The target is a bacterial antibiotic biosynthesis monooxygenase, or possibly one domain of it. The site in question takes in helices, several neighboring strands and a long loop near the N-terminus.

Target sequence: MRHDAPLTEREDTARPAPGGPHAFTVEFRLKPGCAEAFMDLLTPVLDAMRHEPTFINAVLHRDPEDANRFMLYETWADLQDVIEVQIGRPYRQAFWDRLPDLLAEPRRIGTWQPMRSDFAFFSAW

The starting design is a 90-residue minibinder: HRYTEEEVDEIASKAYTANEIARKLSPIMRSVVSLLKAGRSEHGKRIFKRVMKIFRRFGRALSYADPEHRRELMRLIKRAERLLLENWVI

The two are predicted to dock like this:
Amino acid sequence: MRHDAPLTEREDTARPAPGGPHAFTVEFRLKPGCAEAFMDLLTPVLDAMRHEPTFINAVLHRDPEDANRFMLYETWADLQDVIEVQIGRPYRQAFWDRLPDLLAEPRRIGTWQPMRSDFAFFSAW
Amino acid sequence: HRYTEEEVDEIASKAYTANEIARKLSPIMRSVVSLLKAGRSEHGKRIFKRVMKIFRRFGRALSYADPEHRRELMRLIKRAERLLLENWVI
Repeated sequence: MRHDAPLTEREDTARPAPGGPHAFTVEFRLKPGCAEAFMDLLTPVLDAMRHEPTFINAVLHRDPEDANRFMLYETWADLQDVIEVQIGRPYRQAFWDRLPDLLAEPRRIGTWQPMRSDFAFFSAW
Repeated sequence: HRYTEEEVDEIASKAYTANEIARKLSPIMRSVVSLLKAGRSEHGKRIFKRVMKIFRRFGRALSYADPEHRRELMRLIKRAERLLLENWVI
């Protein structure tokens, strides 16, 4: 019965698993002299994306031993929204148009499911 | 095999078994992967979104499809997702 029954457009089923919260780690290694241009292009994207309904948080990291290396940790409420909506946002386009010229190598991306989240904000002290 | 928005709509409008849907979606998703690799990202993304609508509507039922077909479809979906993320997530 189960896998032989016809499935039609009227069929309602449970949502697929991949729609839940996801975190990404994105590592950037830049060509020498490109860090300022990188930040100039990235900052407006971060400023806009933090207002998206599915945005949870982001932390931009720099490598203390390599001024040309950065890592962005970001968490979103819905992986499918990231793939179907967020990556296509117009405010990302200037960054995407220019990033290939800034990178020494392709970005490295990890995808993760959050299991526990403990945050304190950075403070000025 | 060619894929089109028309082909995806045809699958959504016909009565198919879980195994038939899994077998039909895999070649379409393989074409999506090819489009994304070739840099035709807007076309590939558009087809991907339509396939995922079918997957969301029938996802629970598709979990009962034969493991061979289900695993291949899931492998292709994850590959397409990775390509989209690698090119477009900040």

All structures and binding changes here are computed predictions, with no measurement to confirm them. Each mutant is made from the working design, meaning the best one so far, and is compared with it.

The first mutant is F58D, which puts an acid in place of an aromatic ring in a binder loop. The starting design cannot be placed reliably on the target, so Phe58 has no assignable partners. For F58D, predicted binding is lower. The mutant's placement is also uncertain, which leaves no contacts to explain the drop.

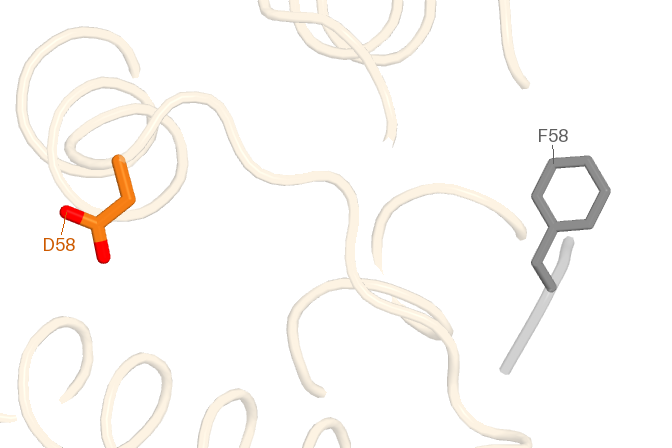
F58D with the old binder laid onto the new pose, the old side chain gray and the new one orange; target residues, blue in the close-ups, are too distant to appear here. The close-ups each come from a single predicted structure, whose polar contacts are dashed; the description keeps to bonds found in a majority of the models.

F58W/L84F enlarges the same loop residue and adds a ring in helix 4, again with no dependable contacts for either original residue. This variant shows poorer predicted binding. It does not settle into a trustworthy pose, and the loss could come from either substitution.

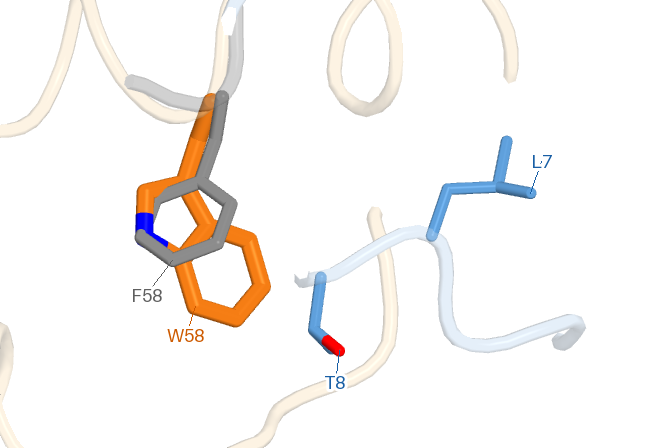
F58W near target Leu7 and Thr8, with the old binder laid onto the new pose.

V89K swaps the binder's penultimate residue, a valine with no defined partners, for a long, charged side chain. The variant's modelled engagement with the target likely fades. Its position on the target is unresolved, so there is no structural explanation, and the starting sequence remains the working design.

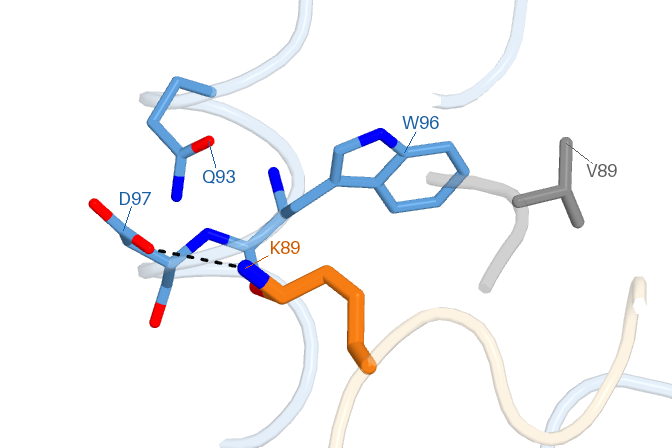
V89K near target Gln93, Trp96 and Asp97, with the old binder laid onto the new pose.

K45W changes a helix 3 lysine whose contacts are likewise unknown. The predicted outcome for binding is an improvement. The binder now takes a defined position, with Trp45 hydrogen bonding to the backbone of target Ile83 and lying against Glu84, Ile87 and Gly88. Glycine leaves room for a flat ring to approach the backbone, so the indole plausibly anchors the binder in a way a flexible lysine cannot. K45W is carried forward.

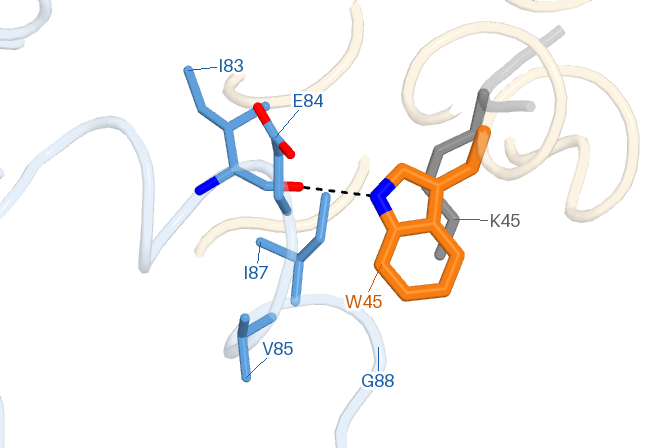
K45W beside target Ile83, Glu84, Val85, Ile87 and Gly88.

K49H/L85R alters two contacts: Lys49 in helix 3 rests against target Glu84, and Leu85 in helix 4 sits among target Phe24, Leu79 and Ile83. The variant is predicted to bind far less avidly than the working design. The defined pose disappears. Forcing a charge into a hydrophobic patch is a likely cause, though removing the lysine beside Glu84 may also matter.

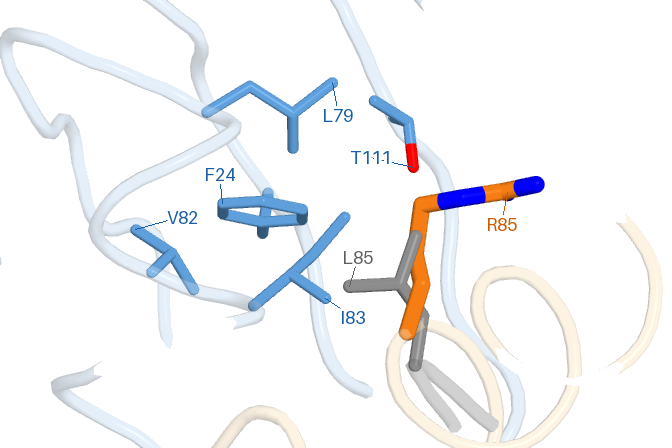
L85R among target Phe24, Leu79, Val82, Ile83 and Thr111.

In I21L/F48Y, the original Ile21 in helix 2 has no consistent partner, while Phe48 in helix 3 touches target Ile83. The predicted effect on binding is favorable. Tyr48 keeps Ile83, reaches Glu84 and hydrogen bonds to target Gln80, which binder Arg56 stops touching. Leu21 makes no lasting contact in this model. The added hydroxyl is the more visible explanation, but it is not tested alone. Both substitutions join the working design.

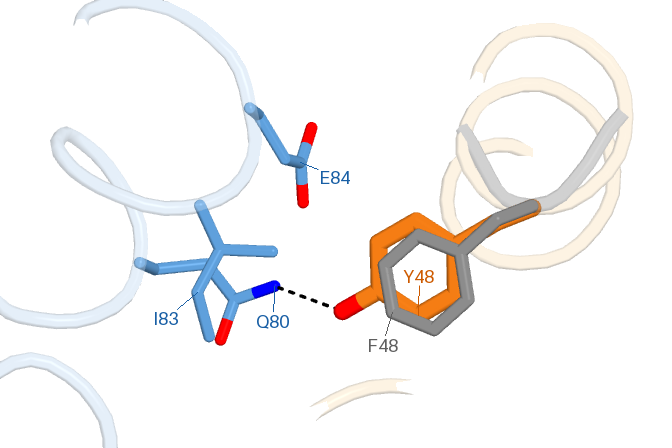
F48Y with target Gln80, Ile83 and Glu84.

F55Y/L85H pairs a change at Phe55, a helix 3 residue without a regular partner, with another replacement of the leucine that meets target Phe24, Leu79 and Ile83. For this pair, computed binding is much lower. Tyr55 picks up target Arg15, while His85 touches Phe24 and Thr111 but loses Leu79 and Ile83. Both mutants with a polar residue at 85 fare badly, which suggests a need for a hydrophobic side chain there, although each carries a second substitution.

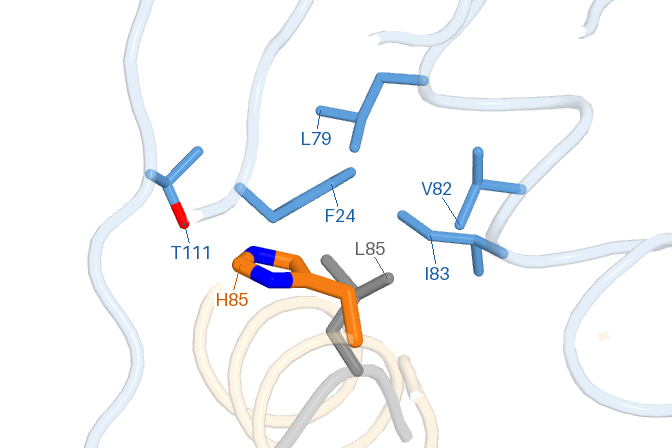
L85H among target Phe24, Leu79, Val82, Ile83 and Thr111.

R56W/I90W introduces two tryptophans. Binder Arg56 forms a salt bridge with target Glu84, and the terminal Ile90 fits among target Val45, Leu72, Arg92, Phe95 and Trp96. The variant shows much poorer predicted binding.

Trp56 trades the salt bridge for contact with target Arg15, Pro16 and Gln80. Trp90 reaches Val26, Phe28, Leu42 and Met49 and hydrogen bonds to Glu74, but its binder neighbor Val89 loses target Phe24 and a backbone hydrogen bond to Arg107. The bulky ring may be pulling the tail out of register, and the lost salt bridge may add to the cost. A side chain can touch more of the target without fitting it better.

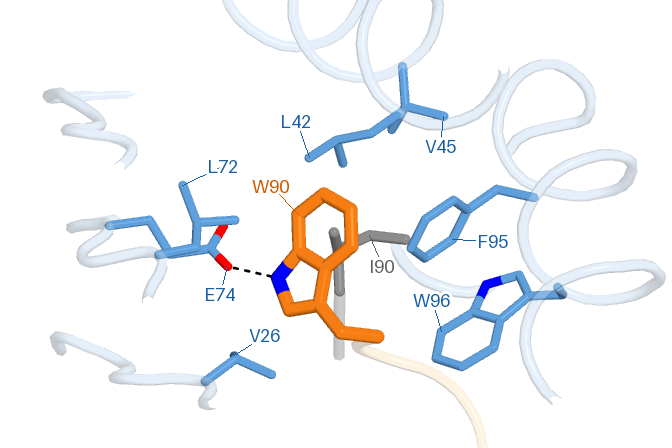
I90W surrounded by target Val26, Leu42, Val45, Leu72, Glu74, Phe95 and Trp96.

N87K replaces a helix 4 asparagine that only grazes target Trp96 and Arg107. Modelled engagement with the target likely intensifies. Lys87 makes a backbone hydrogen bond to Arg107, while binder Arg40 and Tyr48 lose contact with Trp96 and Glu84, respectively. Since the new bond involves the main chain, lysine may help indirectly, perhaps because it suits a helix better than asparagine does. N87K is kept.

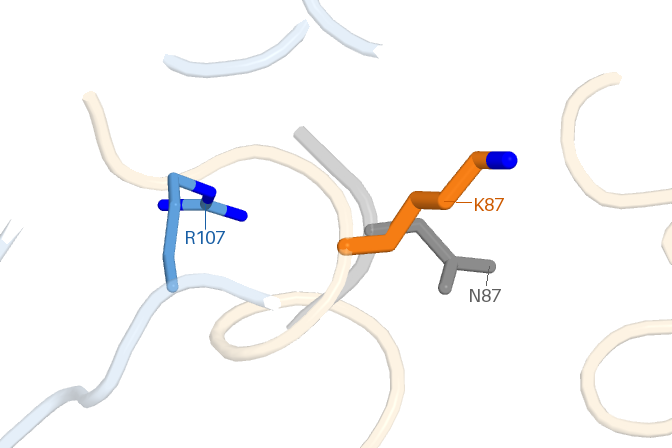
N87K next to target Arg107.

W88L/V89I changes the next two binder residues. Trp88 lies against target Ile87 and Trp96, and Val89 touches Phe24 and Ile109 while making a backbone hydrogen bond to Arg107. The predicted result is a decline in binding. Leu88 retains Ile87 but no longer reaches Trp96. Ile89 preserves the valine's contacts and adds Glu74, and binder Ile90 gains a backbone bond to Arg107. Losing the large ring at 88 looks like the main cost, though the pair does not prove it.

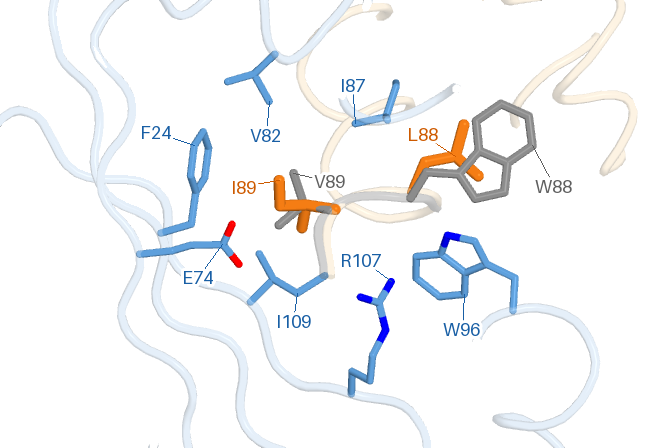
W88L/V89I with target Phe24, Glu74, Ile87, Trp96, Arg107 and Ile109.

W45Y/Y48H shrinks two rings on helix 3. Trp45 covers target Glu84, Ile87 and Gly88 and bonds to the Ile83 backbone, while Tyr48 touches Ile83 and bonds to Gln80. The variant is expected to bind less avidly than the working design. Tyr45 hydrogen bonds to the backbone at Ile83, Glu84 and Gly88, but both it and binder Lys49 lack packing against Glu84. His48 loses Gln80 and only brushes Ile83. The extra hydrogen bonds apparently do not make up for what is lost.

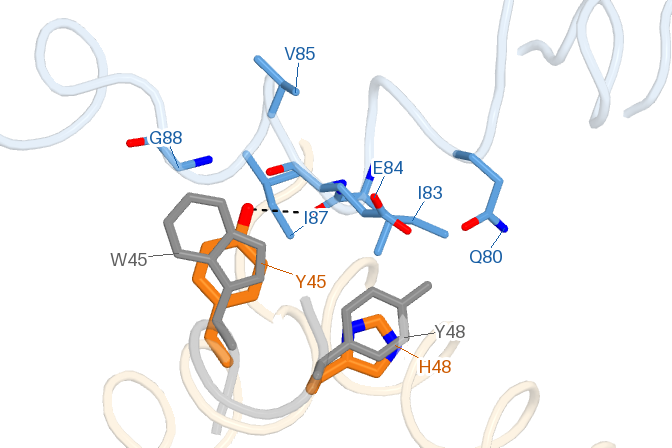
W45Y/Y48H along target Gln80, Ile83, Glu84, Ile87 and Gly88.

F58D/E81I removes a phenylalanine that now lies along target Leu7, Thr8 and Glu9, together with a helix 4 glutamate that touches Ile83. The computed effect on binding is strongly unfavorable. No reliable pose remains. An aspartate would give up the ring's packing and could repel Glu9, which agrees with the earlier decline for F58D alone, but E81I may contribute as well.

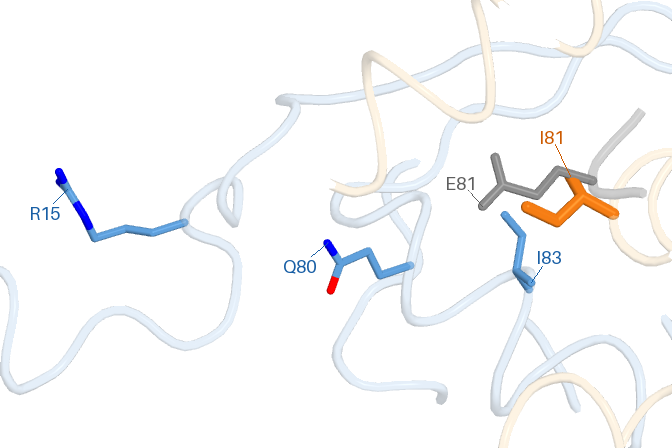
E81I near target Arg15, Gln80 and Ile83.

E86Y/I90M returns to the binder's C-terminal end, where Glu86 makes a backbone hydrogen bond to target Arg107 and Ile90 occupies the pocket lined by Val45, Leu72, Phe95 and Trp96. For this mutant, predicted binding is much lower. Tyr86 keeps the backbone bond and Met90 stays in the pocket, but the binder shifts, and neither Met90 nor Trp88 touches target Trp96. Taken with the I90W mutant, this hints that compact, branched isoleucine seats the tail best, although neither replacement is made alone.

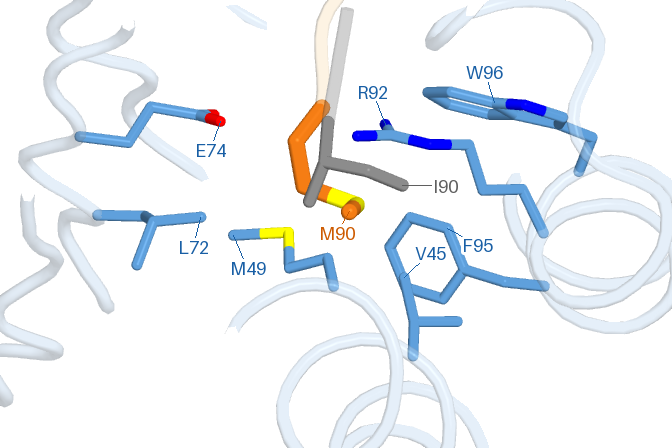
I90M among target Val45, Met49, Leu72, Glu74, Arg92, Phe95 and Trp96.

In R56Q/F58W, the outgoing Arg56 touches target Arg15 and pairs with Glu84, and Phe58 contacts Leu7, Thr8 and Glu9. The variant shows essentially unchanged predicted binding. Gln56 only skims the target's N-terminal loop, while Trp58 holds on to Leu7 and Thr8. The salt bridge seems dispensable and another aromatic at 58 tolerable here, unless the two effects cancel. The working design stays as it is.

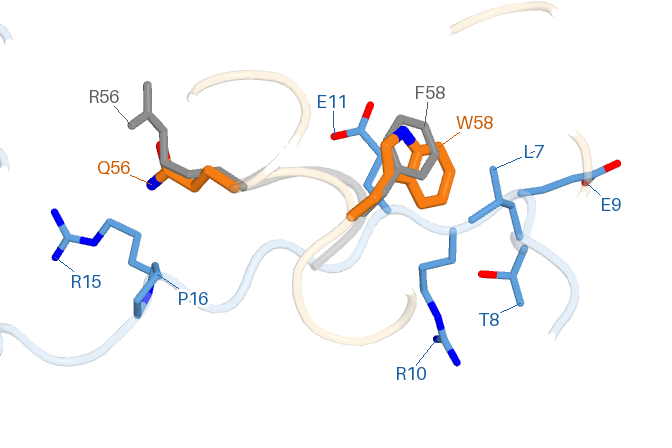
R56Q/F58W beside target Leu7 through Glu11, Arg15 and Pro16.

A61G/Y64G strips two side chains from a binder loop. Ala61 has marginal contact with target Leu7 and Thr8, and Tyr64 rests on Ala5. In the model, engagement with the target likely strengthens. Neither glycine makes a persistent contact, and binder Phe55 loses one with Pro16, so the contacts do not explain the gain. Added backbone freedom might let the loop settle more comfortably. Both glycines are carried forward.

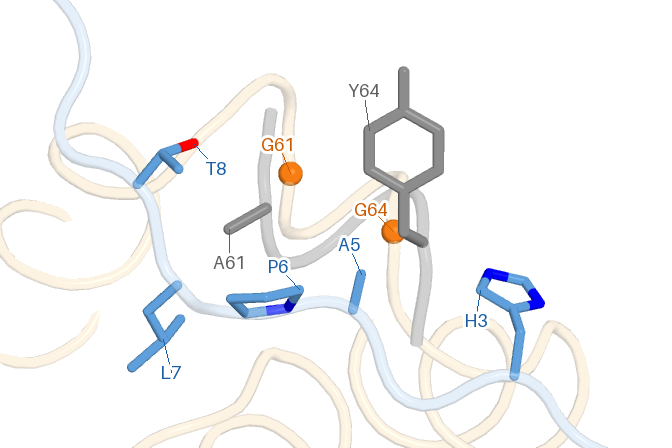
A61G/Y64G near target His3, Ala5, Pro6, Leu7 and Thr8.

F58L keeps position 58 hydrophobic but removes the ring, which in the updated working design touches target Leu7 and Glu9. The outcome for predicted binding is a decline. Leu58 finds no stable partner, binder Thr17 loses its hydrogen bond to Asp4, and binder Leu21 loses Leu7, although Met52 gains contact with target Glu84. This single substitution suggests that hydrophobicity alone is insufficient, and that a ring helps hold the target's N-terminal loop against the binder.

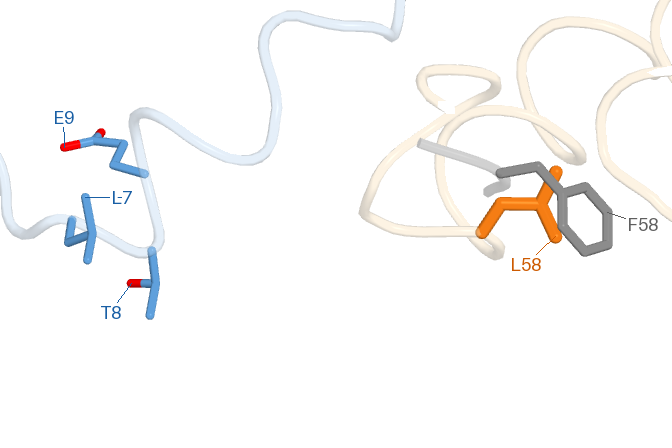
F58L with target Leu7, Thr8 and Glu9.

R60Q neutralizes a binder loop arginine that sits close to another positive charge, target Arg10. The variant is predicted to bind about as well as the working design. Gln60 makes only glancing contact with Arg10, binder Phe55 regains Pro16, and binder Arg56 now approaches target Arg15. One repulsion may have replaced another, or the original may have cost little. The substitution is not kept.

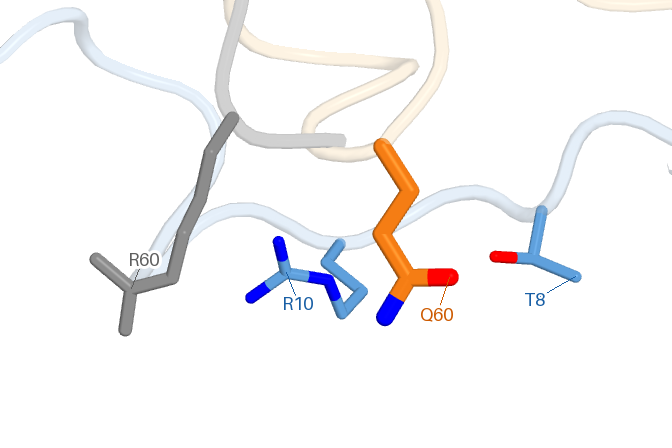
R60Q near target Thr8 and Arg10, with the old binder laid onto the new pose.

T17W puts a large ring in place of a binder loop threonine that touches target Asp4 and hydrogen bonds to it. The predicted effect on binding is unfavorable. Trp17 has no sustained contact with the target. A small hydroxyl-bearing side chain probably suits this spot beside an aspartate, and the indole finds nothing to replace that bond.

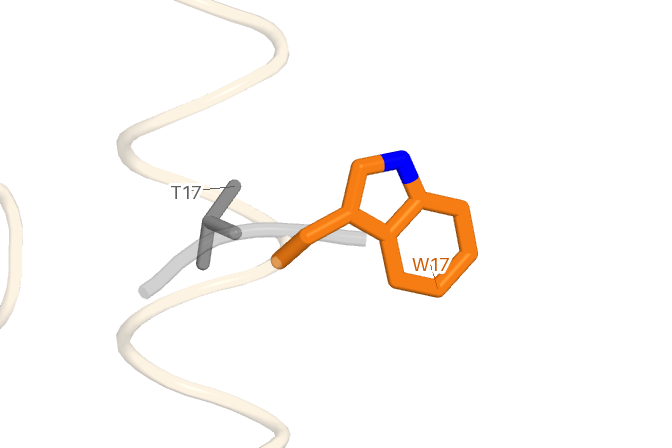
T17W with the old binder laid onto the new pose and no target residue near enough to draw.

Y48F/R57I removes two polar groups from helix 3. Tyr48 bonds to target Gln80 and touches Ile83, while Arg57 lies against Glu9 and forms a salt bridge with it. For Y48F/R57I, computed binding is lower. Phe48 keeps only Ile83, and Ile57 scarcely reaches the target loop. New contacts from binder Met52 to Glu84 and binder Glu81 to Gln80 evidently do not compensate. The result fits a useful hydroxyl at 48, a useful salt bridge at 57, or both.

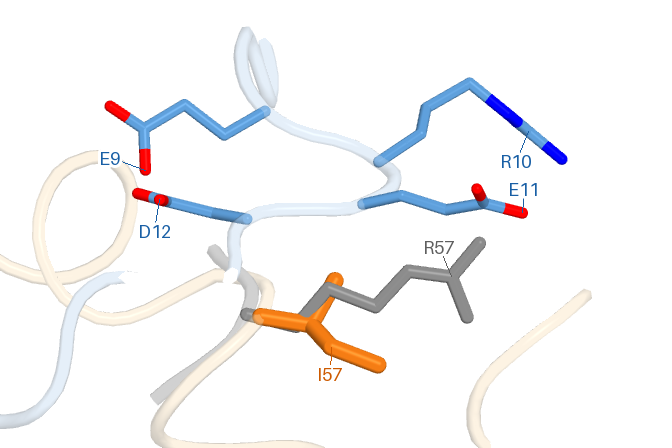
R57I near target Glu9, Arg10, Glu11 and Asp12.

The best design overall is I21L/K45W/F48Y/A61G/Y64G/N87K. It is predicted to bind far better than the start, with a confidently modelled interface.

Final sequence: HRYTEEEVDEIASKAYTANELARKLSPIMRSVVSLLKAGRSEHGWRIYKRVMKIFRRFGRGLSGADPEHRRELMRLIKRAERLLLEKWVI

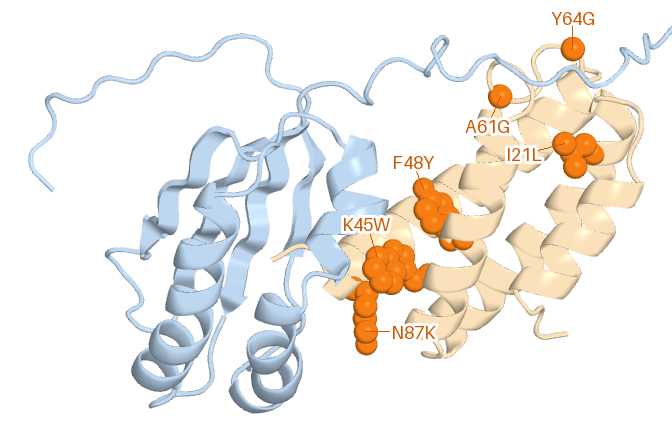
The whole final complex, with the target pale blue, the binder pale orange and side chains that differ from the start shown as orange spheres.

The predictions favor a binder that covers the target helix from Gln80 to Gly88 with aromatic residues that can also donate hydrogen bonds. Trp45 has the clearest support, since that substitution alone gives a defined pose. Tyrosine at 48 is consistently favored over the alternatives tried, but only in paired substitutions.

At the binder's C-terminal end, they favor closely fitted hydrophobic side chains: Leu85 against target Phe24 and Ile83, Trp88 across Ile87 and Trp96, Val89 on Phe24 and Ile109, and Ile90 in the pocket around Val45, Leu72 and Phe95. Most of that evidence also comes from pairs. Backbone hydrogen bonds to target Arg107 secure this segment, and lysine is preferred to asparagine at binder position 87.

Along the target's N-terminal loop, the models favor an aromatic at 58, threonine at 17 for Asp4, possibly arginine at 57 for Glu9, and the glycine pair at 61 and 64, while the arginines at 56 and 60 appear replaceable. They argue against polar residues at 85, lysine at 89, longer or bulkier residues at 90, tryptophan at 17, smaller side chains at 45, 48 and 88, and loss of the ring at 58.